Substitutions in a nanobody against an archaeal Mut7-C RNase domain protein

The target, a Mut7-C RNase domain-containing protein from a Euryarchaeota archaeon, has this sequence: MECGVSTSCLSSWETAGPSSGHRCSEARVAMKILCDHMLGSLARWLRFMGYDTAYPEPGPDRSLIERARAEDRILLTRDKELASRVPGSVQIRSDDLEEQIREVAEQLPLRLIDPLSRCSLCNEVLVSAVPEDVKGLVPEGVRVRHHTFWRCPSCGRVYWQGSHWDKMIARLHDLDLPRAP

The starting binder is a nanobody of 124 residues: QVQLVESGGGLVQAGGSLRLSCAASERTESFYEMGWFRQAPGKEREFVAAILVLRGRTDYADSVKGRFTISRDNNKNTISLQMNSLKPEDTAVYYCAAAEESSPDMDESSVDHWGQGTQVTVSS

The predicted pose of the binder on its target:
């Protein structure tokens, strides 16, 4: 198996030639996902869990199939006919978010791998930030109570570990999903 | 205790417009995100629109996109929802909502404070 590139092994591309003092983590590369337009909430939660999850605008099935293949993404769709045409895809039957997450977990090795690594709205990798970096972007009471923030460099949304984060983690735990080590 | 008070509801004919307002007991900068939900009789409350209070970025449910506009008013104690091209399907009680933190979805579990609601009725 090729040395798996996880988010924790960012320097592997920068290392030219052998290096006796550096070892790449053997963590598996997380699967990449593509959700059809009917699965917006699921896509946002998969991103919260740490997965690179594409959620395109509505379009023809051909575009979804081509993108899934080109980007090596697992297609999730509510469309039974489409799912039957795409090997390795997952049909999502439920309208309920928690049940949708369970449906994915039944067929794929879904786990909470790296919360606060990706923007739930735009899928970009988040950048860590300190309170000075988020002045004027979050309520001042939040800014002074927390030491660490995560910011989306694309859409500007800011995240932090507050009571909502605790609730989201608890919701995922109640689904009996394994936590990432 | 945060209070949110909606106003501007009423009866309007299809194709008409209404502007809802939500007055907060604190400056809106105390919240990360504010928005509007609605509940039609016999249905679950559904998301309508949201605004990141400090950044001004907005988001809309597909059913209202292009017809409704959420904004923060100049006095900074209120947010508003301009509703144009109203349809009978828009008939509902509209609730102001405020969240102190980010969530993947703006859903009922992400809302920290609710208003009491204002009725909007669109006649055909």
């Amino acid at each position: 198996m090729e040395c798996g590139v996880s988010t924790s092994c960012l320097s592997s591309w920068e290392t030219a030639g052998p290096s006796s003092g550096h070892r790449c983590s053997e963590a598996r590369v997380a699967m990449k996902i593509l959700c059809d337009h009917m699965l917006g909430s699921l896509a946002r939660w998969l991103r919260f869990m740490g997965y690179d999850t594409a959620y395109p605008e509505p379009g023809p099935d051909r575009s979804l199939i081509e993108r899934a293949r080109a980007e090596d993404r697992i297609l999730l769709t509510r469309d039974k006919e489409l799912a039957s045409r795409v090997p390795g895809s997952v049909q999502i039957r439920s309208d309920d978010l928690e049940e949708q997450i369970r449906e994915v977990a039944e067929q794929l090795p879904l786990r909470l791998i790296d919360p606060l690594s990706r923007c739930s709205l735009c899928n970009e990798v988040l950048v860590s930030a300190v309170p000075e970096d988020v002045k004027g972007l979050v309520p001042e009471g939040v800014r002074v109570r927390h030491h660490t923030f995560w910011r989306c460099p694309s859409c500007g949304r800011v995240y932090w570990q507050g009571s909502h984060w605790d609730k989201m983690i608890a919701r995922l735990h109640d689904l009996d999903l394994p936590r990432a080590p | 205790q945060v209070q949110l008070v909606e106003s501007g509801g009423g009866l309007v004919q299809a194709g008409g417009s209404l502007r809802l307002s939500c007055a907060a007991s604190e400056r809106t900068e105390s919240f990360y995100e504010m928005g509007w939900f609605r509940q039609a009789p016999g249905k679950e409350r559904e998301f309508v629109a949201a605004i990141l209070v400090l950044r001004g970025r907005t988001d809309y449910a597909d059913s209202v996109k292009g017809r409704f506009t959420i904004s923060r008013d100049n006095n900074k104690n209120t947010i508003s929802l301009q509703m144009n091209s109203l349809k009978p399907e828009d008939t509902a009680v509209y609730y102001c909502a405020a969240a102190e933190e980010s969530s993947p979805d703006m859903d009922e579990s992400s809302v920290d404070h609710w208003g009491q609601g204002t009725q909007v009725t669109v006649s055909s």

The target site includes a loop at G136 to P139, a strand at G156 to Y159, the adjoining W160, and helical residues such as R44, H164 and M168. The binder's CDR1 and CDR2 loops meet the target's loop and strand, while CDR3 reaches from the strand to the helices. Numbering is sequential along each chain, with no antibody scheme applied. All structures and binding effects here are model predictions, and experiments might show otherwise.

Problem. True or false: changing E to Y at position 33, in CDR1, is predicted to improve on the starting design.

Solution. False, it is predicted to bind far worse. Binder E33 forms a salt bridge with target R157, whereas tyrosine finds no stable partner, and the neighbouring Y32 also stops packing against R157. A new hydrogen bond from binder S110 to target H164 does not compensate. The negative charge probably helps hold the arginine in place, and E33 stays.

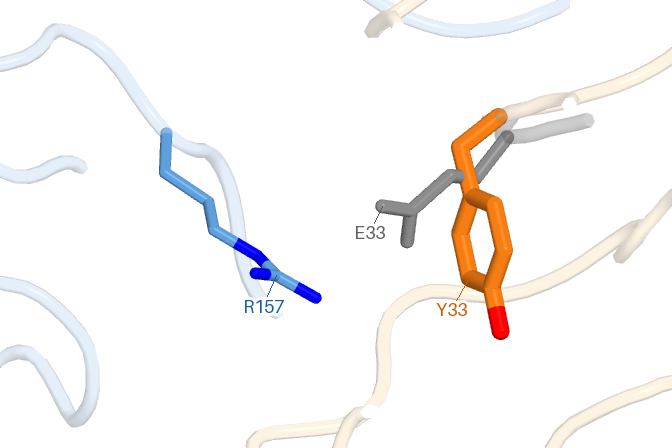
E to Y at position 33 beside target R157, with the old side chain gray, the new one orange and target residues blue. These views use one predicted model apiece and draw its polar contacts as dashes; the text counts only contacts that most of the models share.

Problem. Describe the predicted binding consequence of Y to L at position 32, in CDR1.

Solution. Decline. The tyrosine packs against target V138, P139, R157 and W160 and hydrogen bonds to the backbone of V158. Leucine keeps the nonpolar contacts but loses R157 and the hydrogen bond, suggesting that hydrophobicity alone is not enough here.

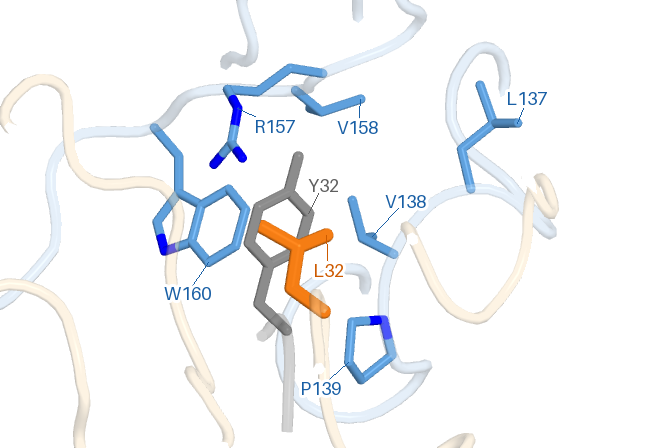
Y to L at position 32, with target V138, P139, R157, V158 and W160.

Problem. With Y to V at position 32, is the variant predicted to retain less affinity than the starting design?

Solution. Yes, it retains less. Of tyrosine's target partners, the short, branched valine reaches only P139 and W160, and binder L54 loses touch with target G136. Valine seems too small to span the loop and strand.

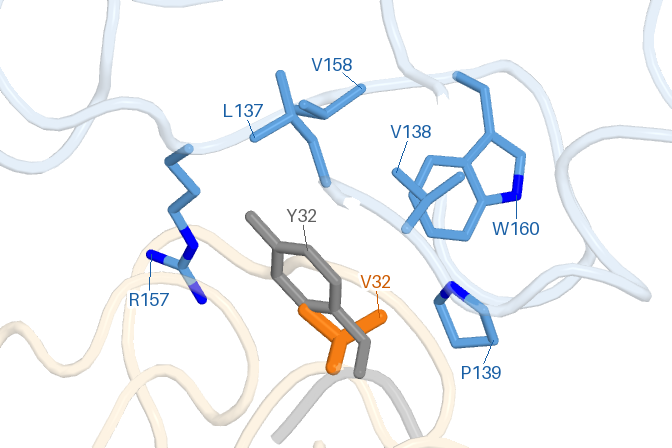
Y to V at position 32, with target V138, P139, V158 and W160.

Problem. If we substitute D to L at position 105, in CDR3, should we expect the binder to improve?

Solution. Yes, improvement is expected. The aspartate hydrogen bonds to target S41 and forms a salt bridge with R44. Leucine instead packs against target W45, L97 and M168 while its backbone hydrogen bonds to R44, and binder S102 gains a hydrogen bond to target R157. Covering this nonpolar patch is probably worth more than the ion pair. This variant becomes the best design so far, and L105 is carried forward.

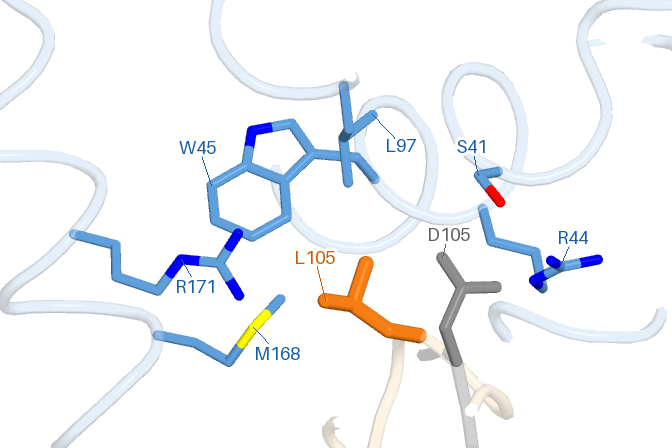
D to L at position 105, with target S41, R44, W45, L97 and M168.

Problem. True or false: Y to A at position 32 is predicted to outperform the best design so far.

Solution. False, it is predicted to underperform by a wide margin. Alanine touches only target P139, giving up V138, W160 and the hydrogen bond to V158. CDR2 picks up some packing on the target loop, but binder S102 and L105 lose their hydrogen bonds to target R157 and R44. Removing the ring appears to unsettle CDR3 as well.

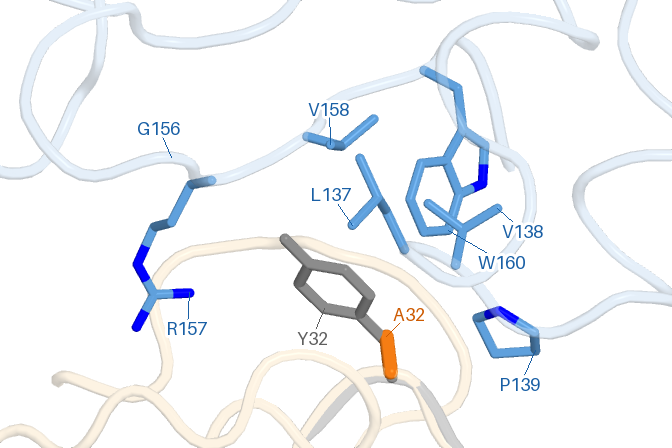
Y to A at position 32, with target V138, P139, V158 and W160.

Problem. What is the predicted effect on binding of M to F at position 106, in CDR3?

Solution. Decline. Methionine only grazes target R44 and R157, and phenylalanine makes no lasting contact. Other contacts shift: binder D59 gains a salt bridge with target R44, but binder L105 loses target L97 and its hydrogen bond to R44, and binder S102 leaves target Y159. The rigid ring may fit the loop less well than the flexible methionine.

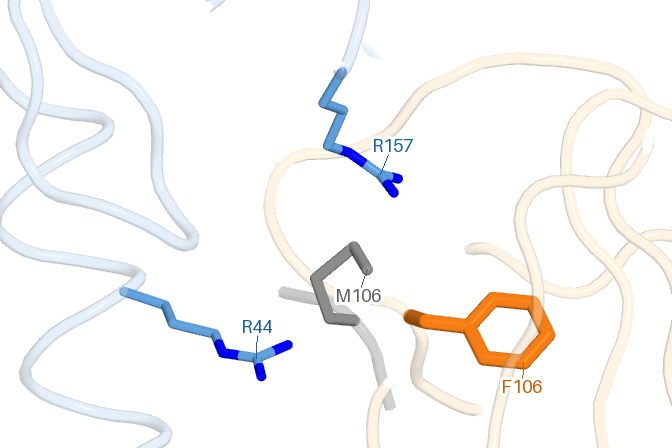
M to F at position 106, with target R44 and R157.

Problem. Is predicted affinity lower than in the best design so far after L to R at position 105?

Solution. Yes, far lower. Arginine abandons target W45, L97 and M168 and merely lies against R44, while binder S102 loses target R157 and Y159. A positive charge is probably ill suited both to the nonpolar patch and to the target arginine beside it. L105 stays.

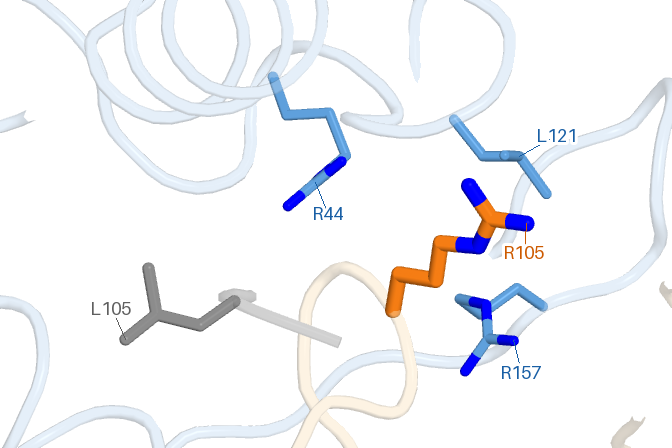
L to R at position 105, with the old binder laid onto the new pose and target R44, L121 and R157 drawn.

Problem. If we introduce Y to K at position 32, should we expect tighter binding?

Solution. No, expect a large decline. The variant yields no reliable bound structure, so its contacts cannot be compared. A flexible, charged lysine is plausibly a poor replacement for a ring lying against target V138, P139 and W160.

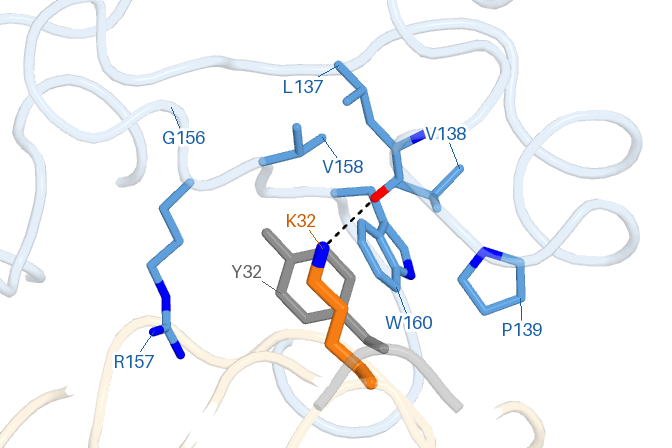
Y to K at position 32, with target V138, P139, V158 and W160.

Problem. True or false: S to N at position 109, in CDR3, is predicted to beat the best design so far.

Solution. False, the two are predicted to roughly tie. Both small polar residues only brush target R171. Binder L105 loses its contacts with target R44 and L97, at no evident cost. The substitution is not kept.

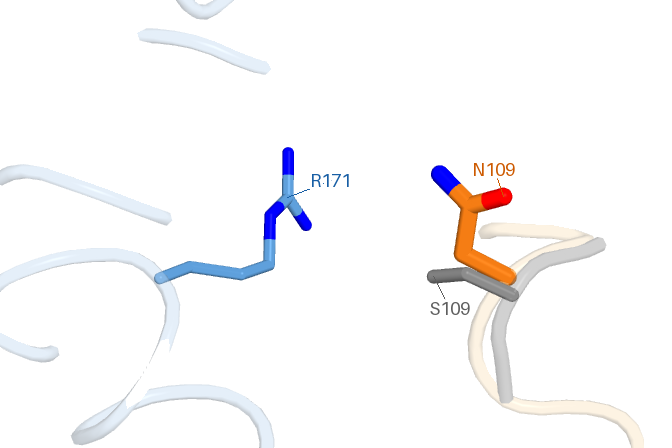
S to N at position 109, with target R171.

Problem. Give a verdict on the predicted binding change from L to A at position 52, in CDR2.

Solution. Negligible. Leucine packs against target R157 and alanine does not, and binder Y32 and S102 also lose some packing. However, binder R55 gains hydrogen bonds to the target backbone at C155 and G156, and binder S103 gains one to R157. These gains may offset the losses. L52 stays.

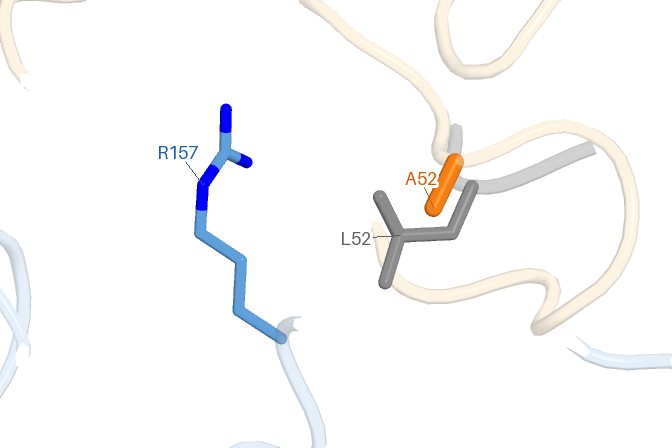
L to A at position 52, with target R157.

Problem. Does P to L at position 104, in CDR3, leave less predicted affinity than the best design so far has?

Solution. Yes, it leaves less. Both residues pack against target F48 and M168, so the direct contacts do not explain the drop. Nearby, binder S102 loses target R157 and Y159, and binder L105 loses target L97. Proline's restricted backbone may hold the loop in a shape that serves these neighbours.

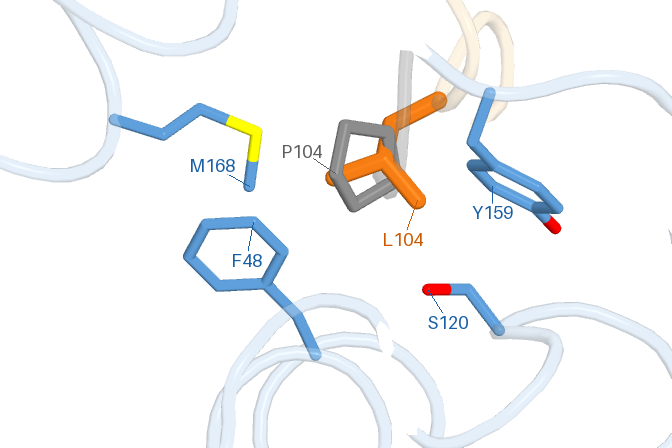
P to L at position 104, with target F48, S120, Y159 and M168.

Problem. Should we expect the binder to improve with D to S at position 112, in CDR3?

Solution. No, expect a decline. Aspartate hydrogen bonds to target H164, while serine holds no contact, and binder L105 again loses target L97. The shorter, uncharged side chain is probably a poorer partner for the histidine.

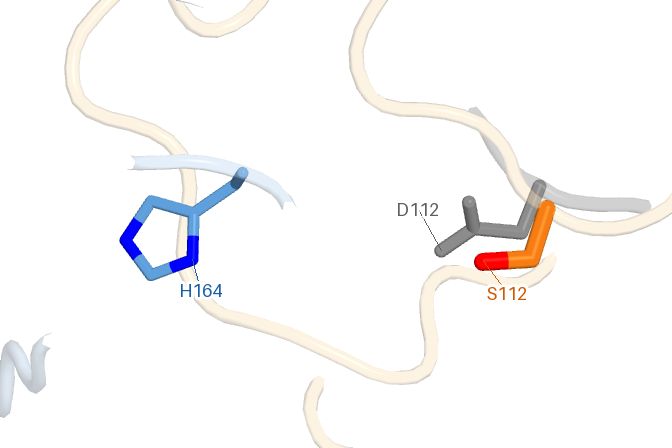
D to S at position 112, with target H164.

Problem. True or false: S to F at position 30, in CDR1, is predicted to outperform the best design so far.

Solution. False, predicted binding is about equal. Phenylalanine, like serine, only skims target P139, and binder Y32 loses its packing against target V158. The extra bulk seems to find nothing to fill, and S30 stays.

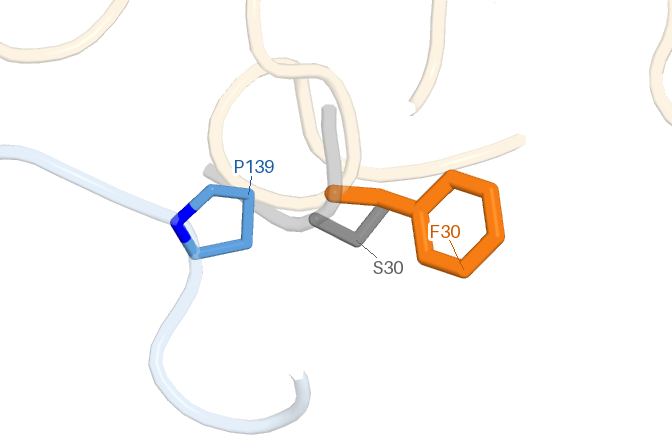
S to F at position 30, with target P139.

Problem. Sum up the predicted binding consequence of F to D at position 31, in CDR1.

Solution. Decline, and a steep one, with no trustworthy placement of the binder on the target. Phenylalanine has only marginal contact with target P139, which cannot account for so large a loss. It may instead support the shape of CDR1 and so position Y32, though that is an inference.

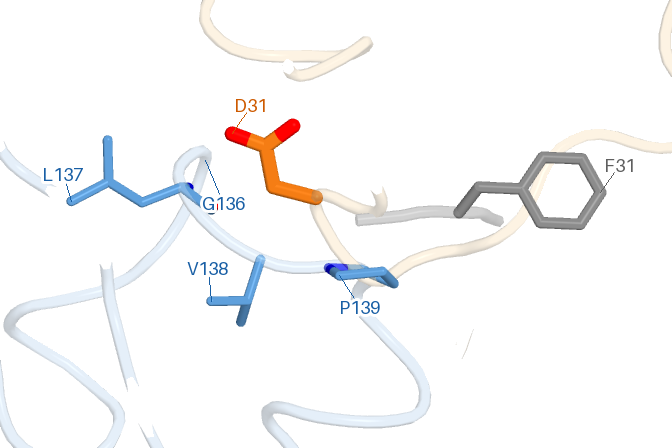
F to D at position 31, with the variant laid onto the earlier design's pose and target G136, L137, V138 and P139 drawn.

Problem. With E to D at position 101, in CDR3, is the variant predicted to retain less affinity than the best design so far?

Solution. No, it holds more. The shorter aspartate keeps glutamate's hydrogen bonds to the target S163 side chain and the backbone of S163 and H164, while giving up packing against W160 and S163. Binder S102 now hydrogen bonds to the target W160 backbone instead of V158, and binder P104 moves from target F48 to S120. An acid suits the exposed backbone NH groups at the start of a helix, and the shorter one may let CDR3 settle better. D101 is kept.

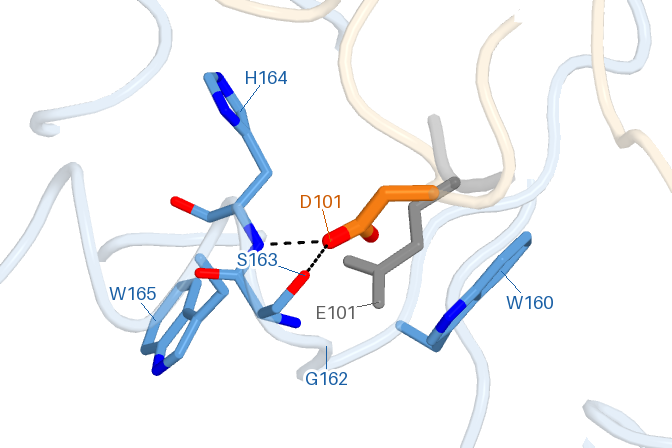
E to D at position 101, with target W160, G162, S163 and H164.

The best design overall combines D to L at position 105 with E to D at position 101, and is predicted to bind far better than the start: QVQLVESGGGLVQAGGSLRLSCAASERTESFYEMGWFRQAPGKEREFVAAILVLRGRTDYADSVKGRFTISRDNNKNTISLQMNSLKPEDTAVYYCAAAEDSSPLMDESSVDHWGQGTQVTVSS

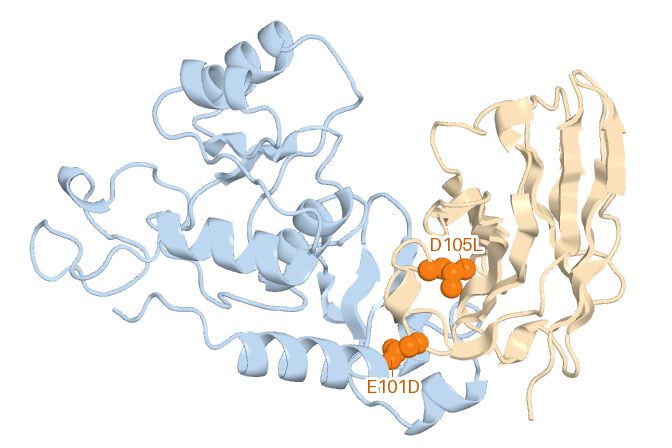
The whole final complex, with the target pale blue, the binder pale orange and the side chains that differ from the start as orange spheres.

The final interface is modelled with confidence, but its CDR3 contacts have shifted. Binder M106 and D107 now meet target R44, while L105 and D112 show no steady contact, so the explanations for those two positions may not carry over.

For this target, the predictions favor tyrosine at binder position 32, lying against target V138, P139 and W160 and bonding to the V158 backbone, and an acid at 33 to pair with target R157. They favor a short acid at 101 for target S163 and H164, and leucine over either charged residue tried at 105. They also favor keeping binder F31, P104, M106 and D112, while positions 30, 52 and 109 tolerate the substitutions tried without gain. The changes to avoid are smaller or charged residues at 32, loss of the acid at 33, aspartate at 31 and a positive charge at 105.